User: What is the target, and where does the binder sit?

Expert: It is the urease accessory protein UreE from Sulfolobaceae, possibly just one domain of it. The site centers on the target's helix from Thr62 to Asn74, flanked by hydrophobic residues including Leu59, Phe81, Val119 and Leu121.

User: Here are the sequences.

Target: MINIDVEVDRLCIERGRCKILVNGKYHVVKGVKDGDILEIDGEKIRIVQKEETVLSIRLSNTEEDLVLGYIIGNYHLKIMFDRENKTVYIPVELGLDYWLDKFKQYNPKVEKIKFKPNVELPISVIIDFK

Starting 68-residue minibinder: DADDEEIESLKSLIRRLLKEDPNPNAARFAFDFLRLLYEDDEEGSLSDRVIDEIDEFIEELREEAASQ

Backbone model:
């Protein structure tokens, strides 16, 4: 029986080190993922990844989407792609107003979701210096 | 044909993006992103020929930038 859910942010999951509060005491848990079940201090807990603010952008055509990709790549943004709904999600929790303005021509929606990046582009970012 | 028009349109757009904000690696990312979105699309929005031509074009631009 799971006694409590403990929310953690995506960044600590990615970093592999999350600080959580169980029974009034802080614990560091390593390598946890969303949905993991742990036993700490006699409590059976479930790790729950926190929802975060994203921009939701519906894709349109190759030319507009190329420009979108250029912005994403130029700022090294993470993305989550929903192919069925032709929608890209971009996490913006720490800069919502800035990114709303940056992406305004794409009529983005502001949503809260459990953001799980699912795009691994084979990009070698090599800056050649002379 | 329709591929030729798309190739020229995409090349022109990439040149404009690089003129305004020179970042050849972002151009590579942008096209890889586009391929992810449309390469296996049932609508056929991005043919193999267009992909090959733009891929080569971007690499030429990246090589030119690296030689400067």
């Amino acid at each position: 029986m799971i006694n409590i859910d403990v929310e953690v942010d995506r960044l600590c999951i990615e970093r592999g080190r999350c600080k959580i509060l169980v029974n009034g005491k802080y614990h560091v848990v390593k390598g946890v993922k969303d949905g993991d079940i742990l036993e700490i201090d006699g409590e059976k807990i479930r790790i729950v990844q926190k929802e975060e603010t994203v921009l939701s952008i519906r894709l349109s055509n190759t030319e507009e989407d190329l420009v979108l990709g250029y912005i994403i790549g130029n700022y090294h943004l993470k993305i989550m792609f929903d192919r069925e709904n032709k929608t890209v999600y971009i996490p913006v929790e720490l800069g919502l107003d800035y990114w709303l303005d940056k992406f305004k021509q794409y009529n983005p929606k502001v949503e809260k979701i459990k953001f799980k990046p699912n795009v691994e582009l084979p990009i070698s970012v090599i800056i050649d210096f002379k | 044909d329709a591929d030729d028009e798309e190739i020229e349109s995409l090349k022109s757009l990439i040149r404009r993006l690089l003129k305004e904000d020179p970042n050849p690696n972002a151009a590579r990312f942008a096209f890889d992103f586009l391929r992810l979105l449309y390469e296996d699309d049932e609508e056929g929005s991005l043919s193999d020929r267009v992909i090959d031509e733009i891929d080569e074009f971007i690499e030429e631009l990246r090589e030119e930038a690296a030689s400067q």

How are changes to the binder judged?

Expert: All structures and binding outcomes here are computed, with nothing measured in a lab. Each step is compared with the reference, the best design so far.

User: The first step changes phenylalanine 29 to leucine, alanine 30 to glutamine and aspartate 32 to serine. What happens?

Expert: In the binder's second helix, Phe29 rests on target Ile72, Gly73 and Leu121, Ala30 on Leu66, Gly69 and Tyr70, and Asp32 grazes Leu121 and Ile123. Predicted binding is greatly reduced, with no reliable pose. Glutamine may be too long for Ala30's space, though no change is tested alone.

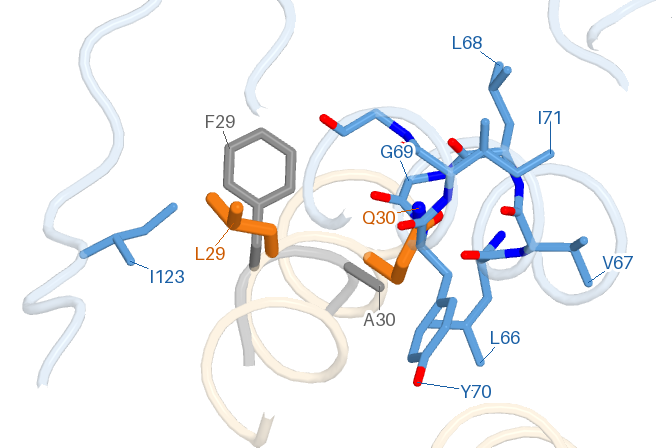
Phenylalanine 29 to leucine and alanine 30 to glutamine, overlaid on the reference pose near target Gly69, Tyr70 and Ile72, with old side chains gray, new ones orange and target residues blue. Dashes in these pictures mark polar contacts in a single prediction; only those that persist from model to model count as bonds in the text.

User: What about tyrosine 38 to lysine?

Expert: Tyr38, in the second helix, lies against target Asn61, Thr62 and Asp65, hydrogen-bonding to Asp65. The variant underperforms in silico. The binder docks differently, with a backbone hydrogen bond between Lys38 and target Lys19. A flexible, charged chain apparently cannot replace the ring's packing and hydroxyl.

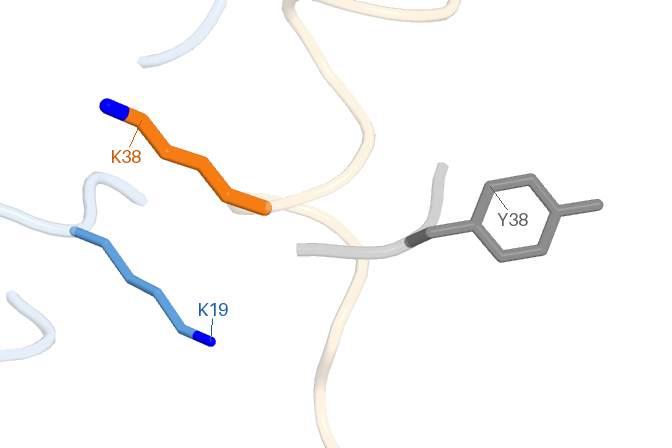
Tyrosine 38 to lysine near target Lys19, with the old binder overlaid on the new pose.

User: And alanine 26 to glutamate, alanine 30 to valine and glutamine 68 to asparagine?

Expert: Ala26 touches target Tyr70 and Asn74, Ala30 faces Gly69 and its neighbors, and the binder's terminal Gln68 has no lasting contact. The combination is computed to be highly unfavorable and yields no dependable placement. Enlarging either alanine could push the helices apart.

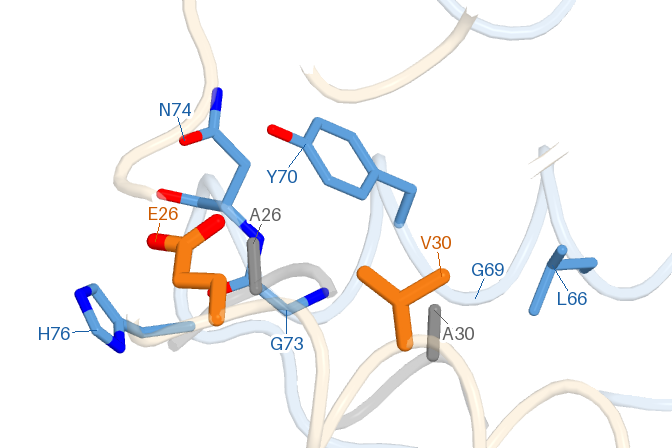
Alanine 26 to glutamate and alanine 30 to valine, overlaid on the reference pose near target Gly69, Tyr70 and Asn74.

User: How do alanine 26 to leucine, phenylalanine 29 to tyrosine and phenylalanine 31 to tyrosine fare?

Expert: Ala26 sits by target Tyr70 and Asn74, Phe29 by Ile72, Gly73 and Leu121, and Phe31 by Leu66. This is expected to be a far weaker binder, and its position is uncertain. Crowding at 26 is plausible, but the effects cannot be separated.

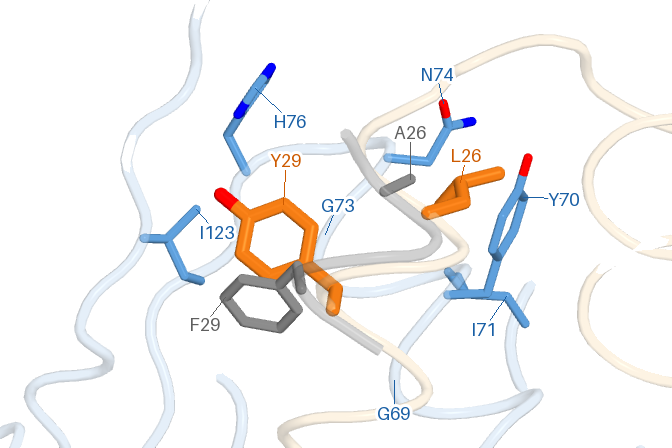
Phenylalanine 29 to tyrosine and alanine 26 to leucine, overlaid on the reference pose near target Tyr70, Gly73 and Asn74.

User: What does leucine 34 to proline do?

Expert: Leu34, within the second helix, covers target Thr62, Asp65 and Leu66. Predicted binding is sharply reduced. Proline keeps only Asp65, and binder Ile14 and Phe31 lose target Leu66, although binder Glu42 gains a salt bridge to Lys86. Lacking a backbone NH, proline probably distorts the helix.

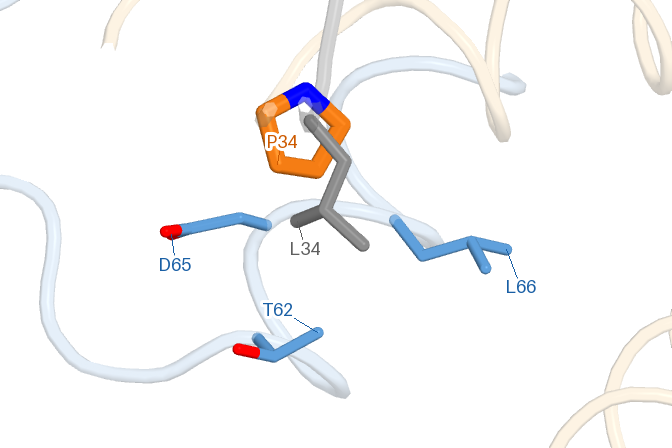
Leucine 34 to proline beside target Thr62, Asp65 and Leu66.

User: Suppose we change leucine 18 to glutamate, asparagine 23 to glycine and phenylalanine 31 to tyrosine.

Expert: Leu18, in the first helix, leans on target Tyr70. Asn23, in the following loop, hydrogen-bonds to Tyr70 and Asn74, while Phe31 meets Leu66. The variant underperforms badly in silico, without a credible pose. Added charge, a looser loop or the extra hydroxyl could each contribute.

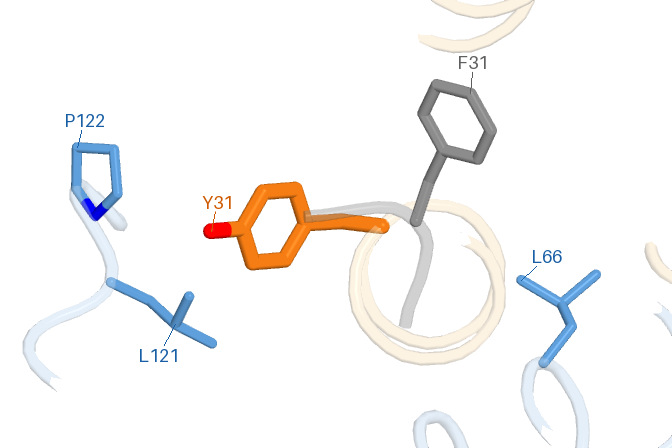
Phenylalanine 31 to tyrosine, overlaid on the reference pose with target Leu66, Leu121 and Pro122.

User: And leucine 36 to methionine?

Expert: Leu36, in the second helix, contacts target Val119 and Leu121, with a backbone hydrogen bond to Arg83. Predicted binding is essentially unchanged, so the reference stays. Methionine keeps those contacts and adds target Phe81, suggesting this patch accepts different hydrophobic shapes.

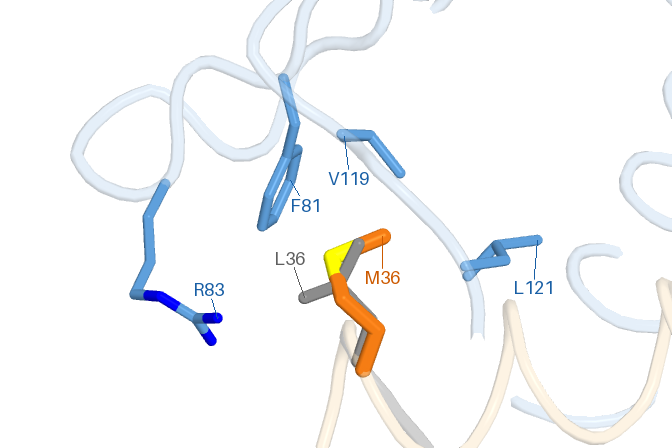
Leucine 36 to methionine among target Phe81, Arg83, Val119 and Leu121.

User: What about alanine 27 to serine?

Expert: Ala27, early in the second helix, sits against target Tyr70. The change is computed to be strongly unfavorable. Serine hardly reaches the ring, and binder Leu18 loses it too. A hydroxyl likely disturbs this nonpolar cluster.

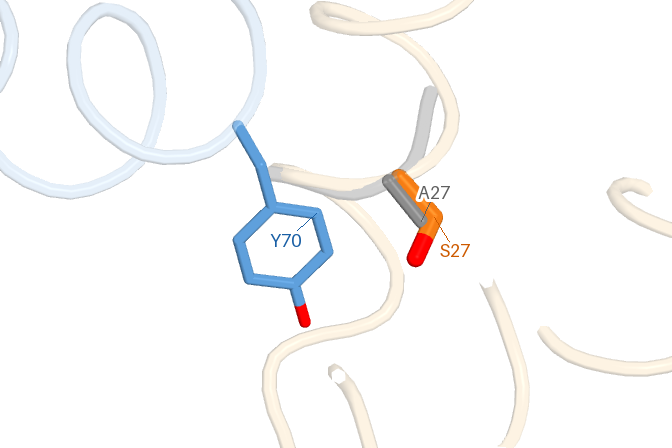
Alanine 27 to serine beside target Tyr70.

User: How does leucine 13 to tryptophan do?

Expert: Leu13, in the first helix, nestles against target Glu63, Leu66 and Val67. The variant is expected to be a weaker binder. Tryptophan loses Leu66, as do binder Ile14 and Phe31, and Leu18 leaves target Tyr70. The rigid ring may unsettle the surrounding packing.

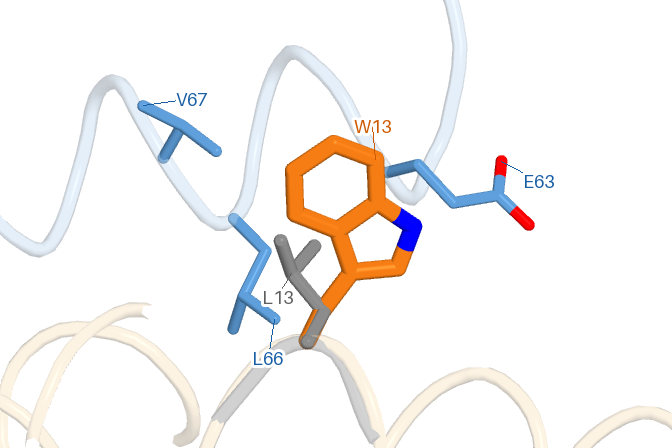
Leucine 13 to tryptophan near target Glu63, Leu66 and Val67.

User: Take glutamate 6 to serine, tyrosine 38 to valine and alanine 66 to valine together.

Expert: Glu6, in the first helix, hydrogen-bonds to target Thr62, and Tyr38 to Asp65. Ala66, in the third helix, only brushes target Lys130. Predicted binding is much reduced, and no clear pose emerges. Losing Tyr38 is a likely contributor, given the lysine result.

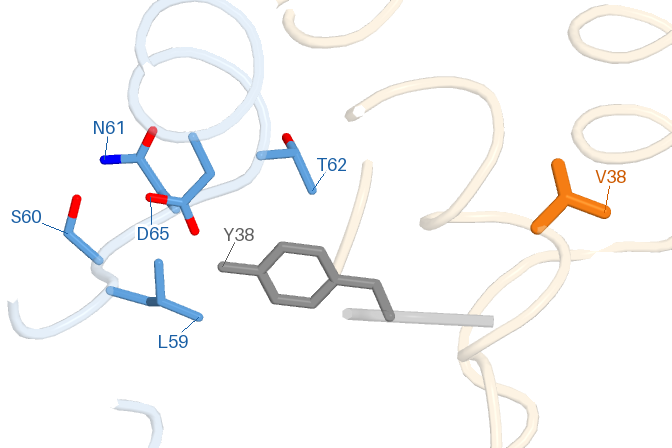
Tyrosine 38 to valine, overlaid on the reference pose near target Asn61, Thr62 and Asp65.

User: And phenylalanine 33 to asparagine?

Expert: Phe33 reaches from the second helix into a pocket of target Leu68, Gly69, Ile72, Ile79 and Val88. This step underperforms by a wide margin in silico, leaving no trustworthy pose. A small polar amide presumably cannot fill that greasy cavity.

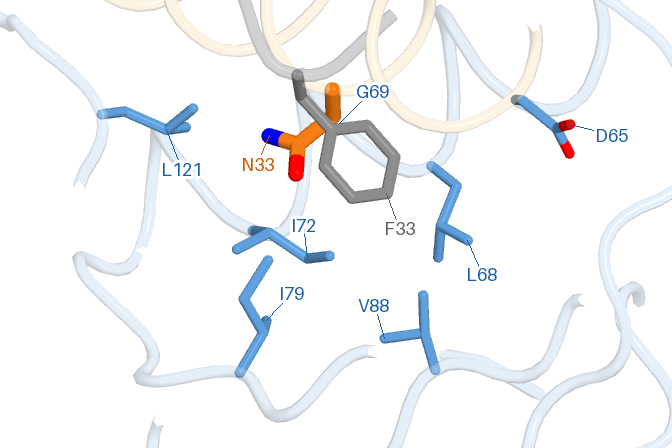
Phenylalanine 33 to asparagine, overlaid on the reference pose among target Leu68, Ile72, Ile79 and Val88.

User: What does leucine 37 to valine do?

Expert: Leu37, one helical turn on, touches target Leu59, Asp65 and Phe81. The variant outperforms in silico and becomes the reference. Valine keeps Leu59 and Phe81 but releases Asp65. Binder Phe33 gains target Leu59 and Asp65 while losing Ile72, and binder Asn25 reaches Phe129. The shorter side chain may let Phe33 settle differently.

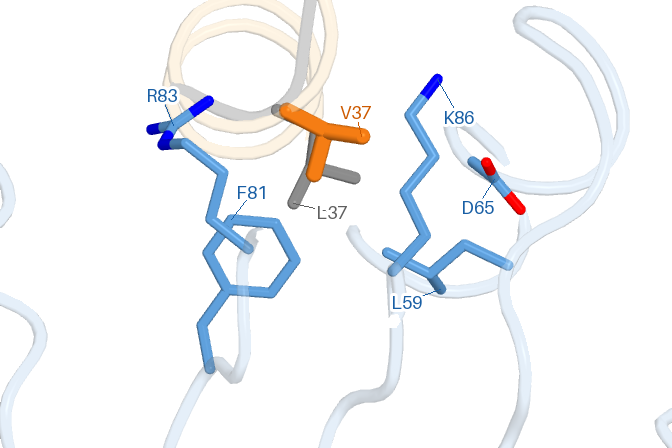
Leucine 37 to valine near target Leu59, Asp65 and Phe81.

User: With Val37 in place, what about leucine 13 to arginine, asparagine 23 to histidine and alanine 27 to leucine?

Expert: Leu13 meets target Glu63, Leu66 and Val67, Asn23 bonds to Tyr70 and Asn74, and Ala27 abuts Tyr70. The set is computed to be very unfavorable, with no convincing placement. Buried charge, lost hydrogen bonds or crowding could be responsible.

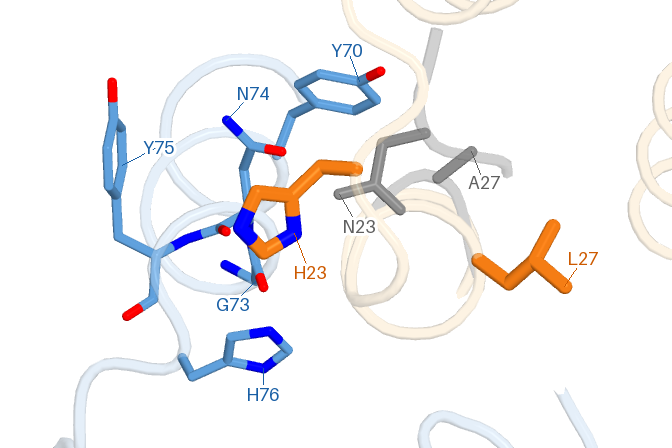
Asparagine 23 to histidine and alanine 27 to leucine, overlaid on the reference pose near target Tyr70 and Asn74.

User: And leucine 13 to phenylalanine?

Expert: Leu13 again starts against target Glu63, Leu66 and Val67. A much weaker binder is expected. Phenylalanine keeps those partners, while elsewhere some contacts form and others break, including binder Ile14's with target Leu66. The contacts do not explain so large a drop, but neither aromatic tried seems to fit here.

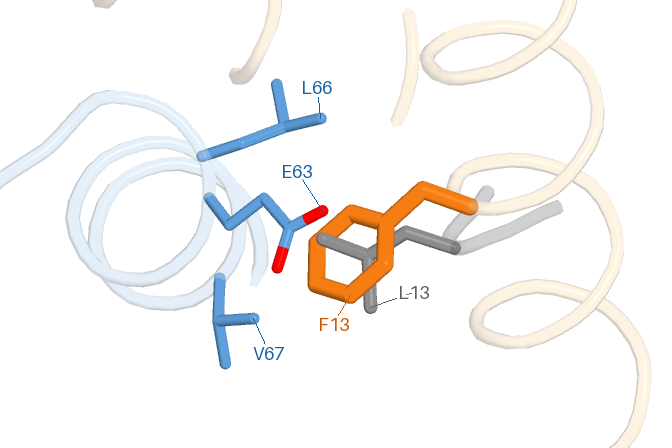
Leucine 13 to phenylalanine beside target Glu63, Leu66 and Val67.

User: How about phenylalanine 29 to arginine, alanine 30 to lysine and leucine 36 to isoleucine?

Expert: Phe29 lies over target Ile72, Gly73 and Leu121, Ala30 over Leu66, Gly69 and Tyr70, and Leu36 now over Phe81, Val119 and Leu121. Predicted binding is severely reduced, and the docking is unresolved. Long, charged side chains probably suit this close, nonpolar surface poorly.

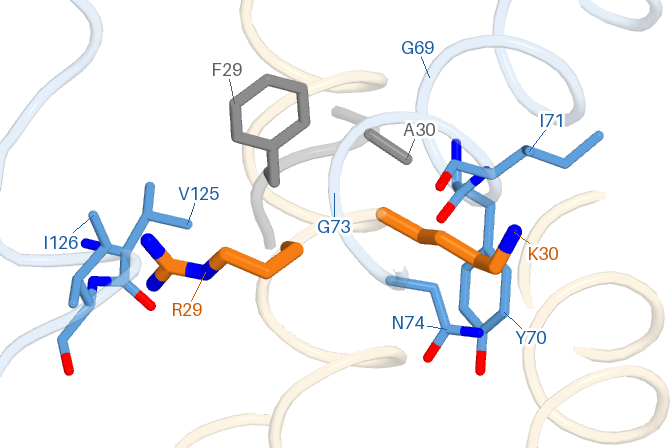
Phenylalanine 29 to arginine and alanine 30 to lysine, overlaid on the reference pose near target Gly69, Tyr70 and Gly73.

User: And phenylalanine 29 to tyrosine, leucine 34 to valine and leucine 36 to tyrosine?

Expert: Phe29 and Leu36 have the partners just described, and Leu34 covers target Thr62, Asp65 and Leu66. The combination is computed to be favorable and becomes the reference. All three positions keep their contacts, and Tyr29 adds target Ile123. Binder Phe33 regains Ile72 but loses Leu59, and Asn25 leaves Phe129. Binder Glu39 forms a salt bridge with target Arg83, and Gly44 a backbone hydrogen bond with Thr62. Broader aromatic coverage may help, though no single change can be credited. Tyrosine is evidently tolerated at 29, so its earlier poor showing probably reflects the accompanying changes.

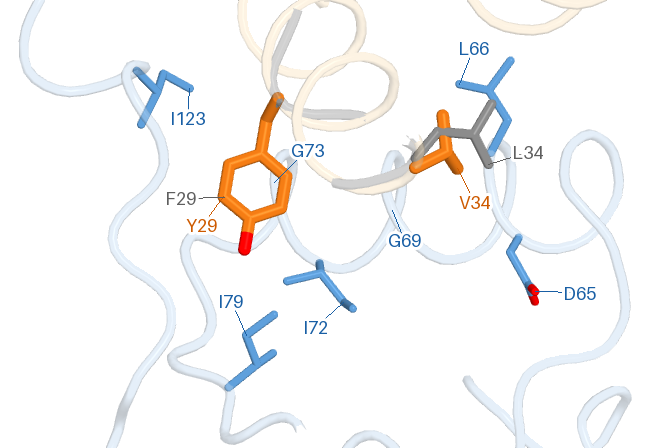
Phenylalanine 29 to tyrosine and leucine 34 to valine near target Leu66, Ile72 and Ile123.

User: Which design is best overall?

Expert: This latest one, carrying Tyr29, Val34, Tyr36 and Val37. It outperforms the start in silico, and its interface is predicted with confidence.

Final sequence: DADDEEIESLKSLIRRLLKEDPNPNAARYAFDFVRYVYEDDEEGSLSDRVIDEIDEFIEELREEAASQ

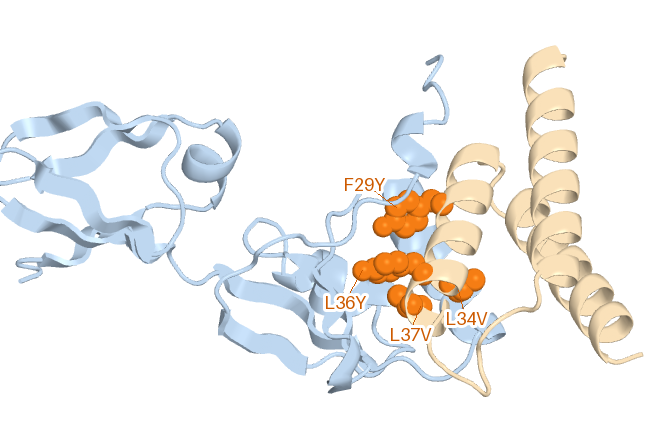
The final complex, with the target pale blue, the binder pale orange and side chains that differ from the start as orange spheres.

User: So what does this target want?

Expert: The predictions favor a snug, largely hydrophobic face along the target's helix. On the binder, that means Phe33 in the pocket, Tyr38 bonding to target Asp65, Leu13 against Leu66 and Val67, and Ala27 against Tyr70. Valine is preferred over leucine at 37. Tyrosines at 29 and 36 with valine at 34 work as a set. Alanines at 26 and 30, and Asn23's hydrogen bonds, look worth keeping, though they are only changed in combinations. The predictions argue against aromatics at 13, proline at 34, lysine at 38 and polar residues at 27 or 33.